# Designing a minibinder against ribosome-recycling factor

A lone tryptophan, set among charged side chains on a helical surface, marked this site on bacterial ribosome-recycling factor. A 66-residue minibinder lay along it with two helices joined by a loop. All structures and changes in binding were computed, and none was measured.

Target sequence: MVDIILKEIKPKMSAAIDNLKNELSKLRTGRANPSILDDIVIPYYGSKMRIKELASITVPDPGQIVIKPWERNALGDIETAIRASDIGLNPVNDGVQIRLIIPPMTEDRRKEIAGQVKKIGEEVKISVRNIRRDAWDKVQTAEKNGEATEDDKRTAQEELNKLIAEINKEIDTIVEEKEAEIMKI

Starting binder: SDEVEEKFFILVEQAYIDYIKDIDDNDDDDDDGDDDIEIAFAFFLDDLQHAVDYYNNMIGDDDDDQ

Backbone model:
């Protein structure tokens, strides 16, 4: 019974880590990332096409994304689609290519992002503690129902503490790596 | 900040409620009562440490910008 309860919490812990990584990936760090264009679709000769199908996308430095269409007649359509999108960047069209200028991160913005990283990490640790609490409630119920012994409860406590410590350490590592990434920008 | 303080007290309150629930569920068991109370108290202390860590981590960021 206890082994089943402990086995069931591992997917929940993995989901918490995935949620952490997902929330951190949403933070705008001020570095050019061509993946922000992946969802922009352009009507082109009666078809819907993605920018990467119509253009070469390069990142010559962290401050800009350069889009050079294979055919120059696509420039206007690409520019219009970017302006209509939710990415919040204004394209600069020079007649040959489109540049997306990524604003540099100020010191105040950097501190703000670092604070958000810490907050997200702490929210995930709270979720992990709740997962532990729910698992412990199930262990106690199993013992009261005669499905687990007192020795089983002691073993479960030790294993839960071990799993939580491992997951909290992983959360700390992910948060520290993200903070270091922000400081390099 | 008021938000960080409010969250801290919520975490402490939840830790206490969980602890009281654990010791109330085990009040009637003379043979195993001390072990159950010890386990409940260890979880309570861990929960309190988490709340304190949350507060110290978050309040340091909020109050350093004067």
């Amino acid at each position: 019974m206890v082994d089943i309860i402990l086995k069931e919490i591992k997917p929940k812990m993995s989901a918490a880590i995935d949620n952490l990584k997902n929330e951190l990936s949403k933070l705008r760090t001020g570095r050019a990332n061509p993946s922000i264009l992946d969802d922009i679709v352009i009507p082109y000769y009666g078809s819907k096409m993605r920018i990467k199908e119509l253009a070469s996308i390069t990142v010559p430095d962290p401050g800009q994304i350069v889009i050079k269409p294979w055919e120059r007649n696509a420039l206007g359509d690409i520019e219009t689609a970017i302006r209509a999108s939710d990415i919040g960047l204004n394209p600069v069209n020079d007649g040959v290519q489109i540049r997306l200028i990524i604003p540099p991160m100020t010191e105040d913005r950097r501190k703000e992002i670092a604070g958000q990283v810490k907050k997200i990490g702490e929210e995930v640790k709270i979720s992990v503690r709740n997962i532990r609490r729910d698992a412990w409630d199930k262990v106690q119920t199993a013992e009261k129902n005669g499905e687990a012994t007192e020795d089983d409860k002691r073993t479960a406590q030790e294993e839960l503490n071990k799993l939580i410590a491992e997951i909290n350490k992983e959360i700390d590592t992910i948060v520290e790596e993200k903070e270091a990434e922000i400081m390099k920008i | 900040s008021d938000e960080v303080e409010e969250k801290f007290f919520i975490l402490v309150e939840q830790a206490y409620i969980d602890y009281i629930k654990d010791i109330d569920d085990n009040d009637d068991d003379d043979d195993d009562g001390d072990d159950d109370i010890e386990i409940a108290f260890a979880f309570f202390l861990d929960d309190l440490q988490h709340a304190v860590d949350y507060y110290n981590n978050m309040i340091g960021d909020d109050d350093d910008d004067q």

Each candidate made several swaps in the incumbent, the best binder so far. Swapped positions always belonged to the binder.

## The two ends of the second helix

D25N, D35R and D61V were the first changes: written as swaps, D25->N, D35->R and D61->V. They increased predicted affinity and were carried forward. Where D35 had lacked a steady partner, R35 lay against target E150 and R154 and formed a salt bridge with D151. V61 gave up a bridge to target K118 but rested on it and on G115, where the absence of a side chain leaves room. N25 kept a backbone hydrogen bond to target K144. No swap could be credited alone.

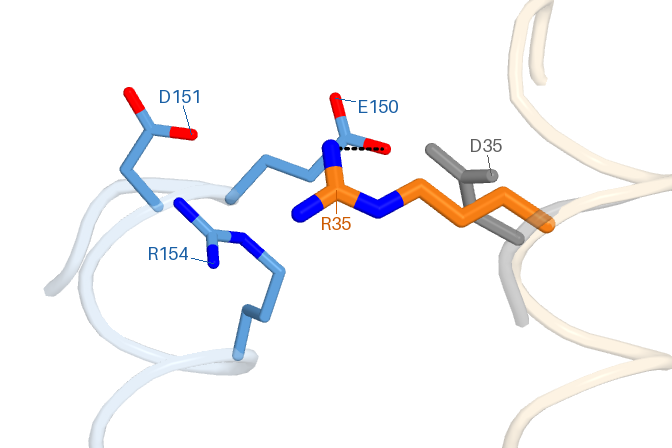
D35->R, with the old side chain gray, the new one orange, and target E150, D151 and R154 blue. Here and below, any dashes link polar atoms that lie close in one sampled model; the discussion ignores those that don't recur across predictions.

With K7->I, D22->W, D47->W and N57->E, the candidate was predicted to bind far worse and could not be placed reliably. In the incumbent, D22 had paired with target R133, and D47 with target R129 and R132. Bulky, neutral rings probably removed useful charge pairing.

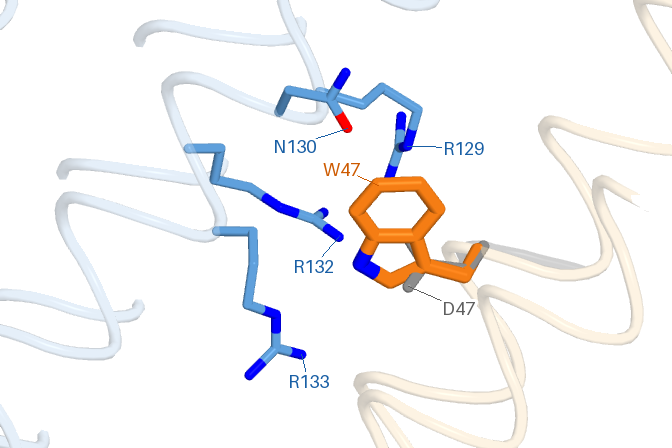
D47->W, overlaid on the incumbent's pose near target R129, R132 and R133.

D27->E, F43->A, D46->E and V61->I were predicted to be very damaging, and the pose became uncertain. F43 had rested against target R132, Q157 and the tryptophan, W136. Losing that ring seemed the likeliest cause, since the other swaps were conservative.

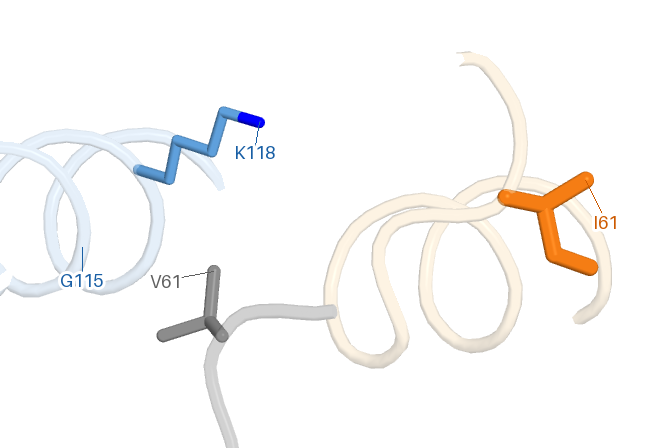
V61->I, overlaid on the incumbent's pose beside target G115 and K118.

## The central stretch around target I126 and W136

Predicted affinity decreased with L11->M, D22->N, R35->H and F43->W. The larger W43 kept the old ring's partners and reached target L160 and N161. However, N22 lost the salt bridge to target R133, H35 lost the one to target D151, and binder I39 left target W136. These losses may have outweighed the added reach.

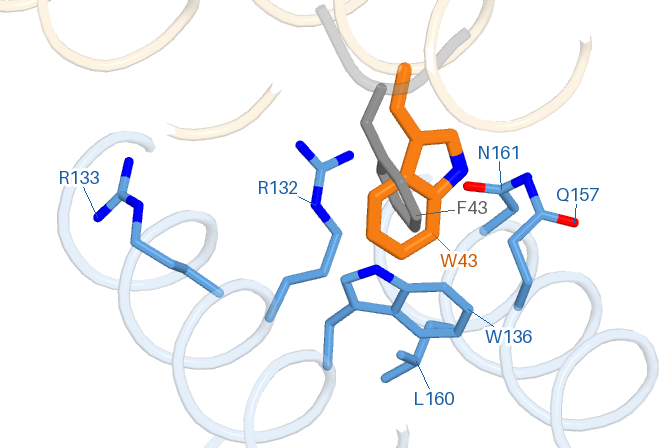
F43->W among target R132, W136, Q157, L160 and N161.

The candidate carrying I37->M, H50->L, D64->E and D65->L was predicted to bind far better and became the incumbent. H50 had hydrogen-bonded to target R129, whereas L50 nestled among K125, I126 and R129. Lysine and arginine have long hydrocarbon stems, which together with isoleucine plausibly made a good seat for leucine. E64 and L65 only grazed the target around K111, and M37 had no steady partner.

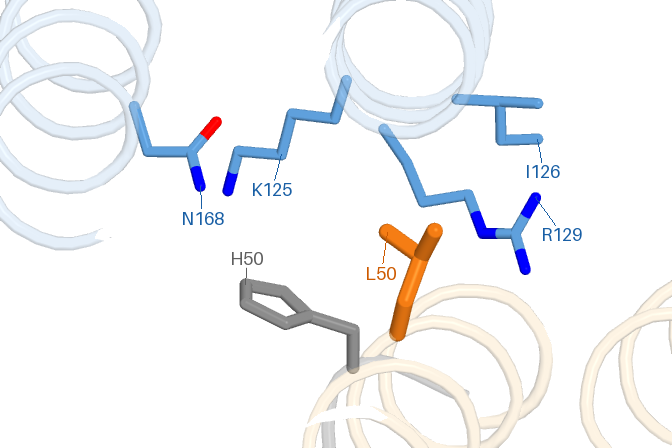
H50->L beside target K125, I126 and R129.

I39->Q, F43->R and M58->W made binding much less likely, by the model, and no dependable pose emerged. I39 and F43 had both covered target W136. Polar replacements probably spoiled that cover, and R43 may also have repelled target R132.

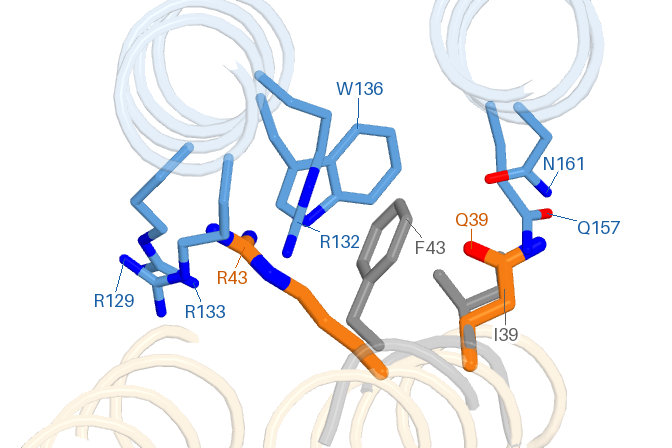
F43->R and I39->Q, overlaid on the incumbent's pose near target R132, W136 and Q157.

## Target E122 and the binder's outer surface

F9->E, N26->A, D29->S and N57->K were predicted to be advantageous and were kept. K57 turned a hydrogen bond with target E122 into a salt bridge, despite the nearby positive charge of target K125. The other new side chains made no steady contact, so this bridge was the most direct explanation, though it was never tested alone.

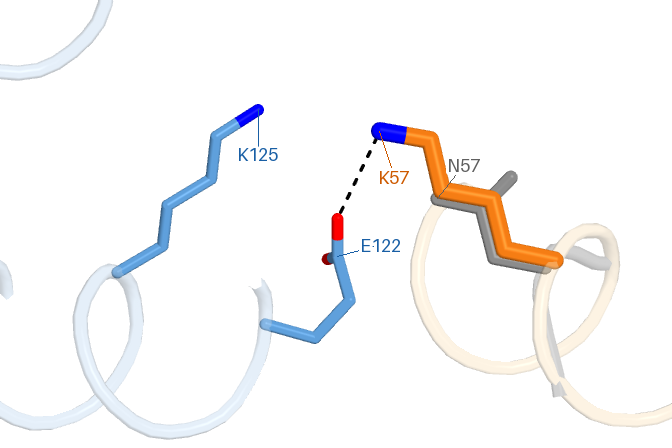
N57->K beside target E122 and K125.

Predicted affinity stayed about level with E6->Q, D24->N and D34->A, which were not adopted. None of these positions had a steady target partner before or after, consistent with their charges mattering little.

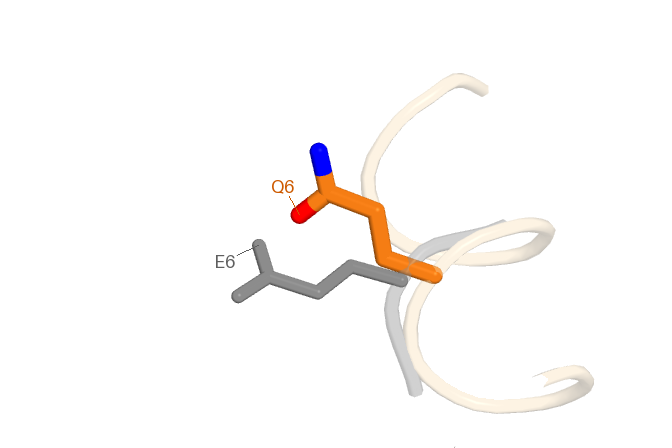
E6->Q, with no target residue close enough to draw.

R35->D, K57->R and V61->S gave a candidate inferior by the score. D35 gained a salt bridge to target R154, and R57 kept the one to target E122. The small, polar S61, however, only brushed target G115 and K118, and binder D18 lost its bridge to target R133. The new pairing apparently could not compensate.

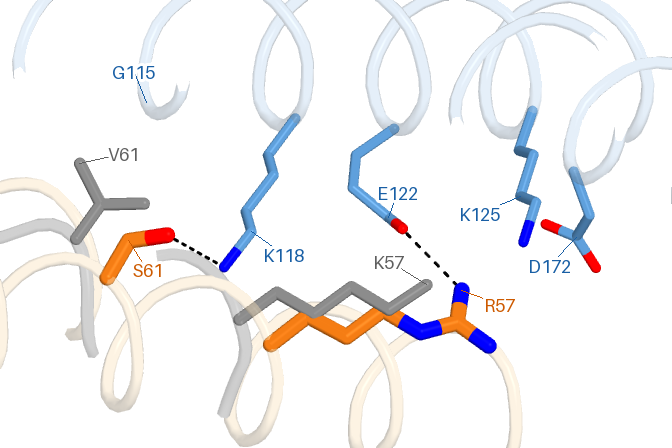
K57->R and V61->S near target G115, K118, E122 and K125.

## Along the target's charged face

The model predicted much worse binding for D36->W, F43->H and L65->Y, and could not settle on a placement. D36 had bridged to target K153, F43 had covered target W136, and L65 had come to rest on target K111 and E112. Disturbing any of them could have contributed.

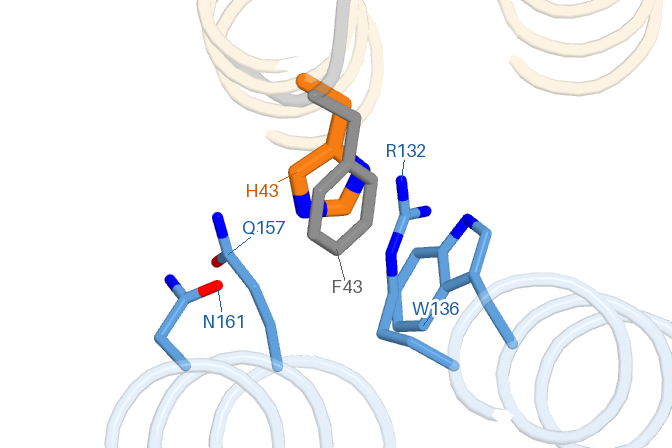
F43->H, overlaid on the incumbent's pose near target R132, W136 and Q157.

R35->E, L50->A and L65->A decreased predicted affinity. E35 formed a salt bridge with target R154, but A50 no longer reached target K125 or I126, and A65 lost hold of target K111 and E112. This suggested that the leucines' bulk mattered more than matching the charge at position 35.

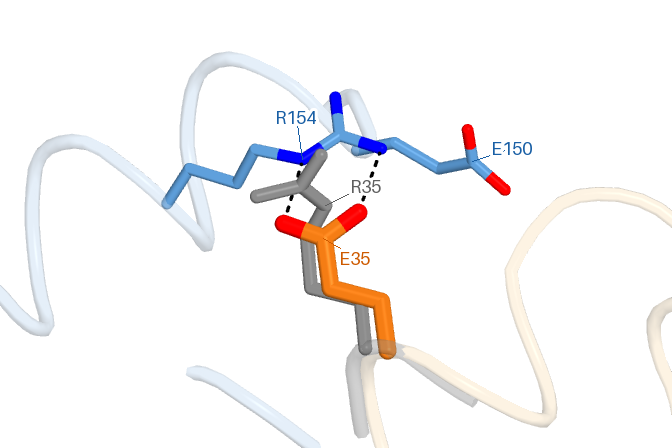
R35->E beside target E150 and R154.

With K21->R, D47->S and K57->R, predicted affinity fell steeply. R21 bridged to target D137 while lying near the like-charged R133, and R57 still paired with target E122. S47 lost the bridges to target R129 and R132. That loss was the leading suspect, even though binder D46 picked up R132.

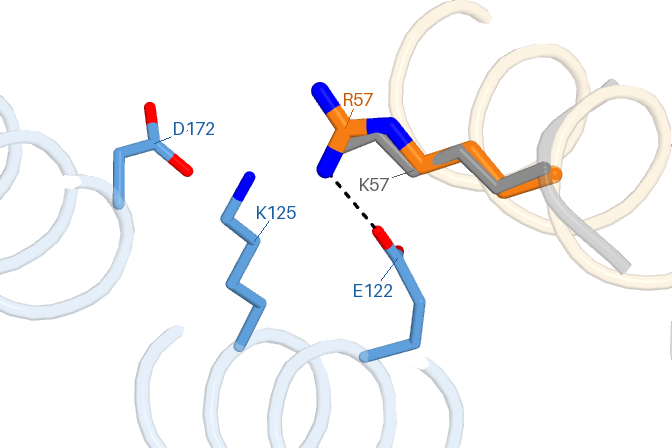
K57->R near target E122, K125 and D172.

The candidate with Q14->E, R35->K and K57->P was less likely to bind, by the model. E14 and K35 behaved much like their predecessors, but P57 lost the bridge to target E122. Proline also tends to disrupt helices, which might explain why binder V61 slipped off target K118.

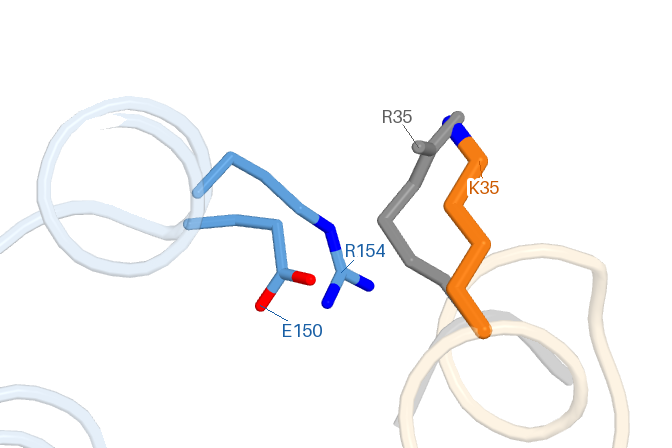
R35->K beside target E150 and R154.

## The binder's hydrophobic face and its margins

R35->I, F43->Y and M58->I were predicted to be tolerated, with little net change, so the incumbent stayed. Y43 remained against target R132 and W136 and traded Q157 for a hydrogen bond to N161. I58 still met target K119. I35 only skimmed target R154, suggesting that arginine was not essential at this binder position.

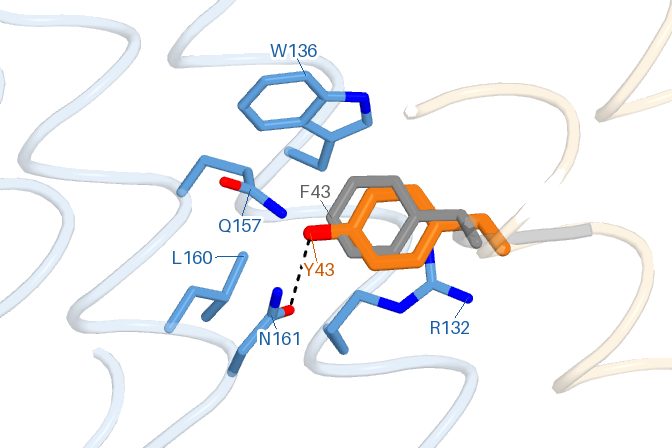
F43->Y among target R132, W136, Q157 and N161.

A large decrease in predicted affinity followed D18->L, M58->F and L65->F. F58 spread across target K118, K119 and E122, but binder V61 and F65 lost their packing, perhaps displaced by the added bulk. L18 still touched target R133 but could not form aspartate's bridges to R129 and R133.

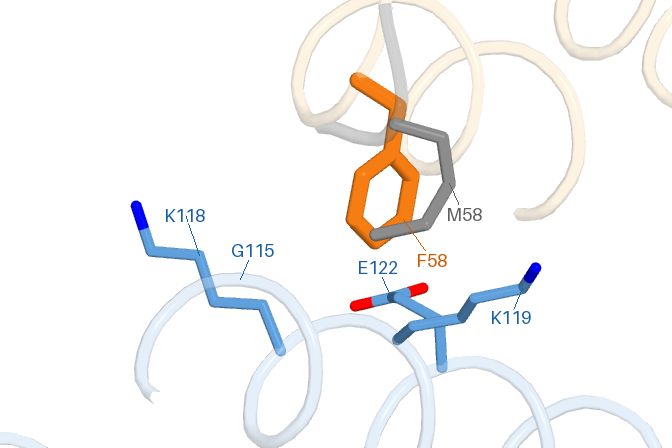
M58->F near target G115, K118, K119 and E122.

K7->Q, A42->G and D62->E produced a candidate superior by the score, and it became the incumbent. Q7 lightly touched target I126, as K7 had, while positions 42 and 62 remained without steady partners. The contacts did not explain the gain.

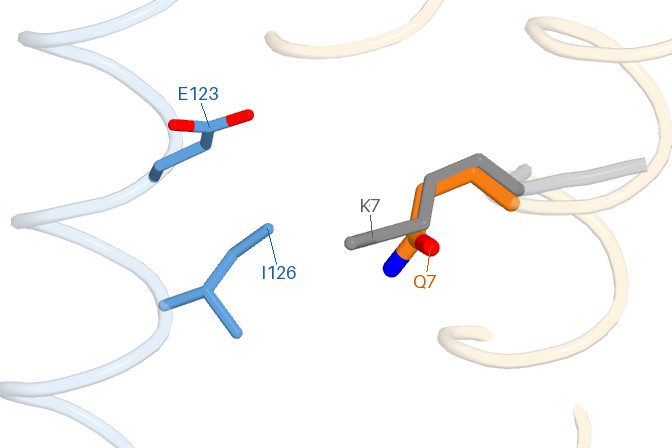
K7->Q near target E123 and I126.

D27->N, D32->K, F43->I and L65->A were predicted to be damaging. The first two swaps removed acids from near target E150, which might have been expected to help. But I43 held only target W136, losing R132 and Q157, while A65 lost its contacts and binder D47 lost its bridge to target R132. Reduced packing again seemed to outweigh better charge matching.

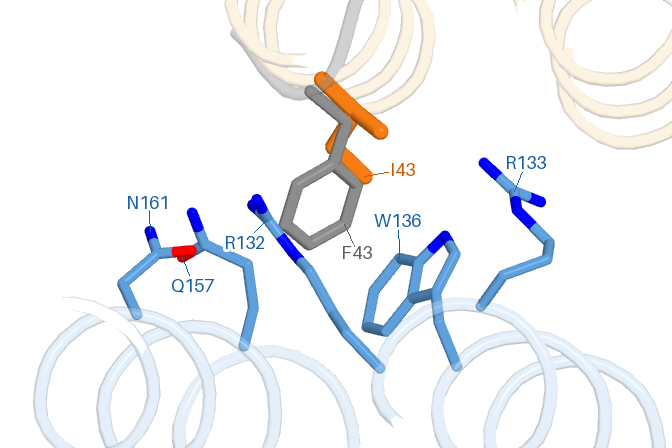
F43->I among target R132, W136 and Q157.

## The whole interface

The best design was the candidate that added K7->Q, A42->G and D62->E, and it was predicted to bind far better than the start, with a confidently modelled interface. It inherited F9->E, D25->N, N26->A, D29->S, D35->R, I37->M, H50->L, N57->K, D61->V, D64->E and D65->L.

Final binder: SDEVEEQFEILVEQAYIDYIKDIDNADDSDDDGDRDMEIAFGFFLDDLQLAVDYYNKMIGVEDELQ

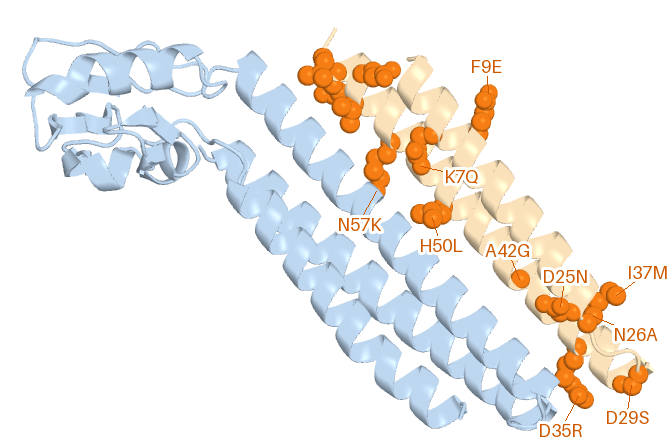
The final complex, with the target pale blue, the binder pale orange, and side chains that differ from the start as orange spheres.

Because swaps always came in groups, preferences at single positions remained inferences. The predictions favored a hydrophobic stripe along the binder's second helix: I39 and phenylalanine or tyrosine at 43 against target W136, L50 by target I126, M58 by target K119, V61 over target G115, and L65 by target K111 and E112. Alongside it, they favored binder acids D18, D22 and D47 facing target R129, R132 and R133, and binder K57 opposite target E122.

They disfavored neutralizing those acids, shrinking the stripe or making it polar, crowding positions 58 and 65 with aromatic rings, and putting proline in the second helix. Extra salt bridges at the margins did not rescue predicted binding when packing was lost.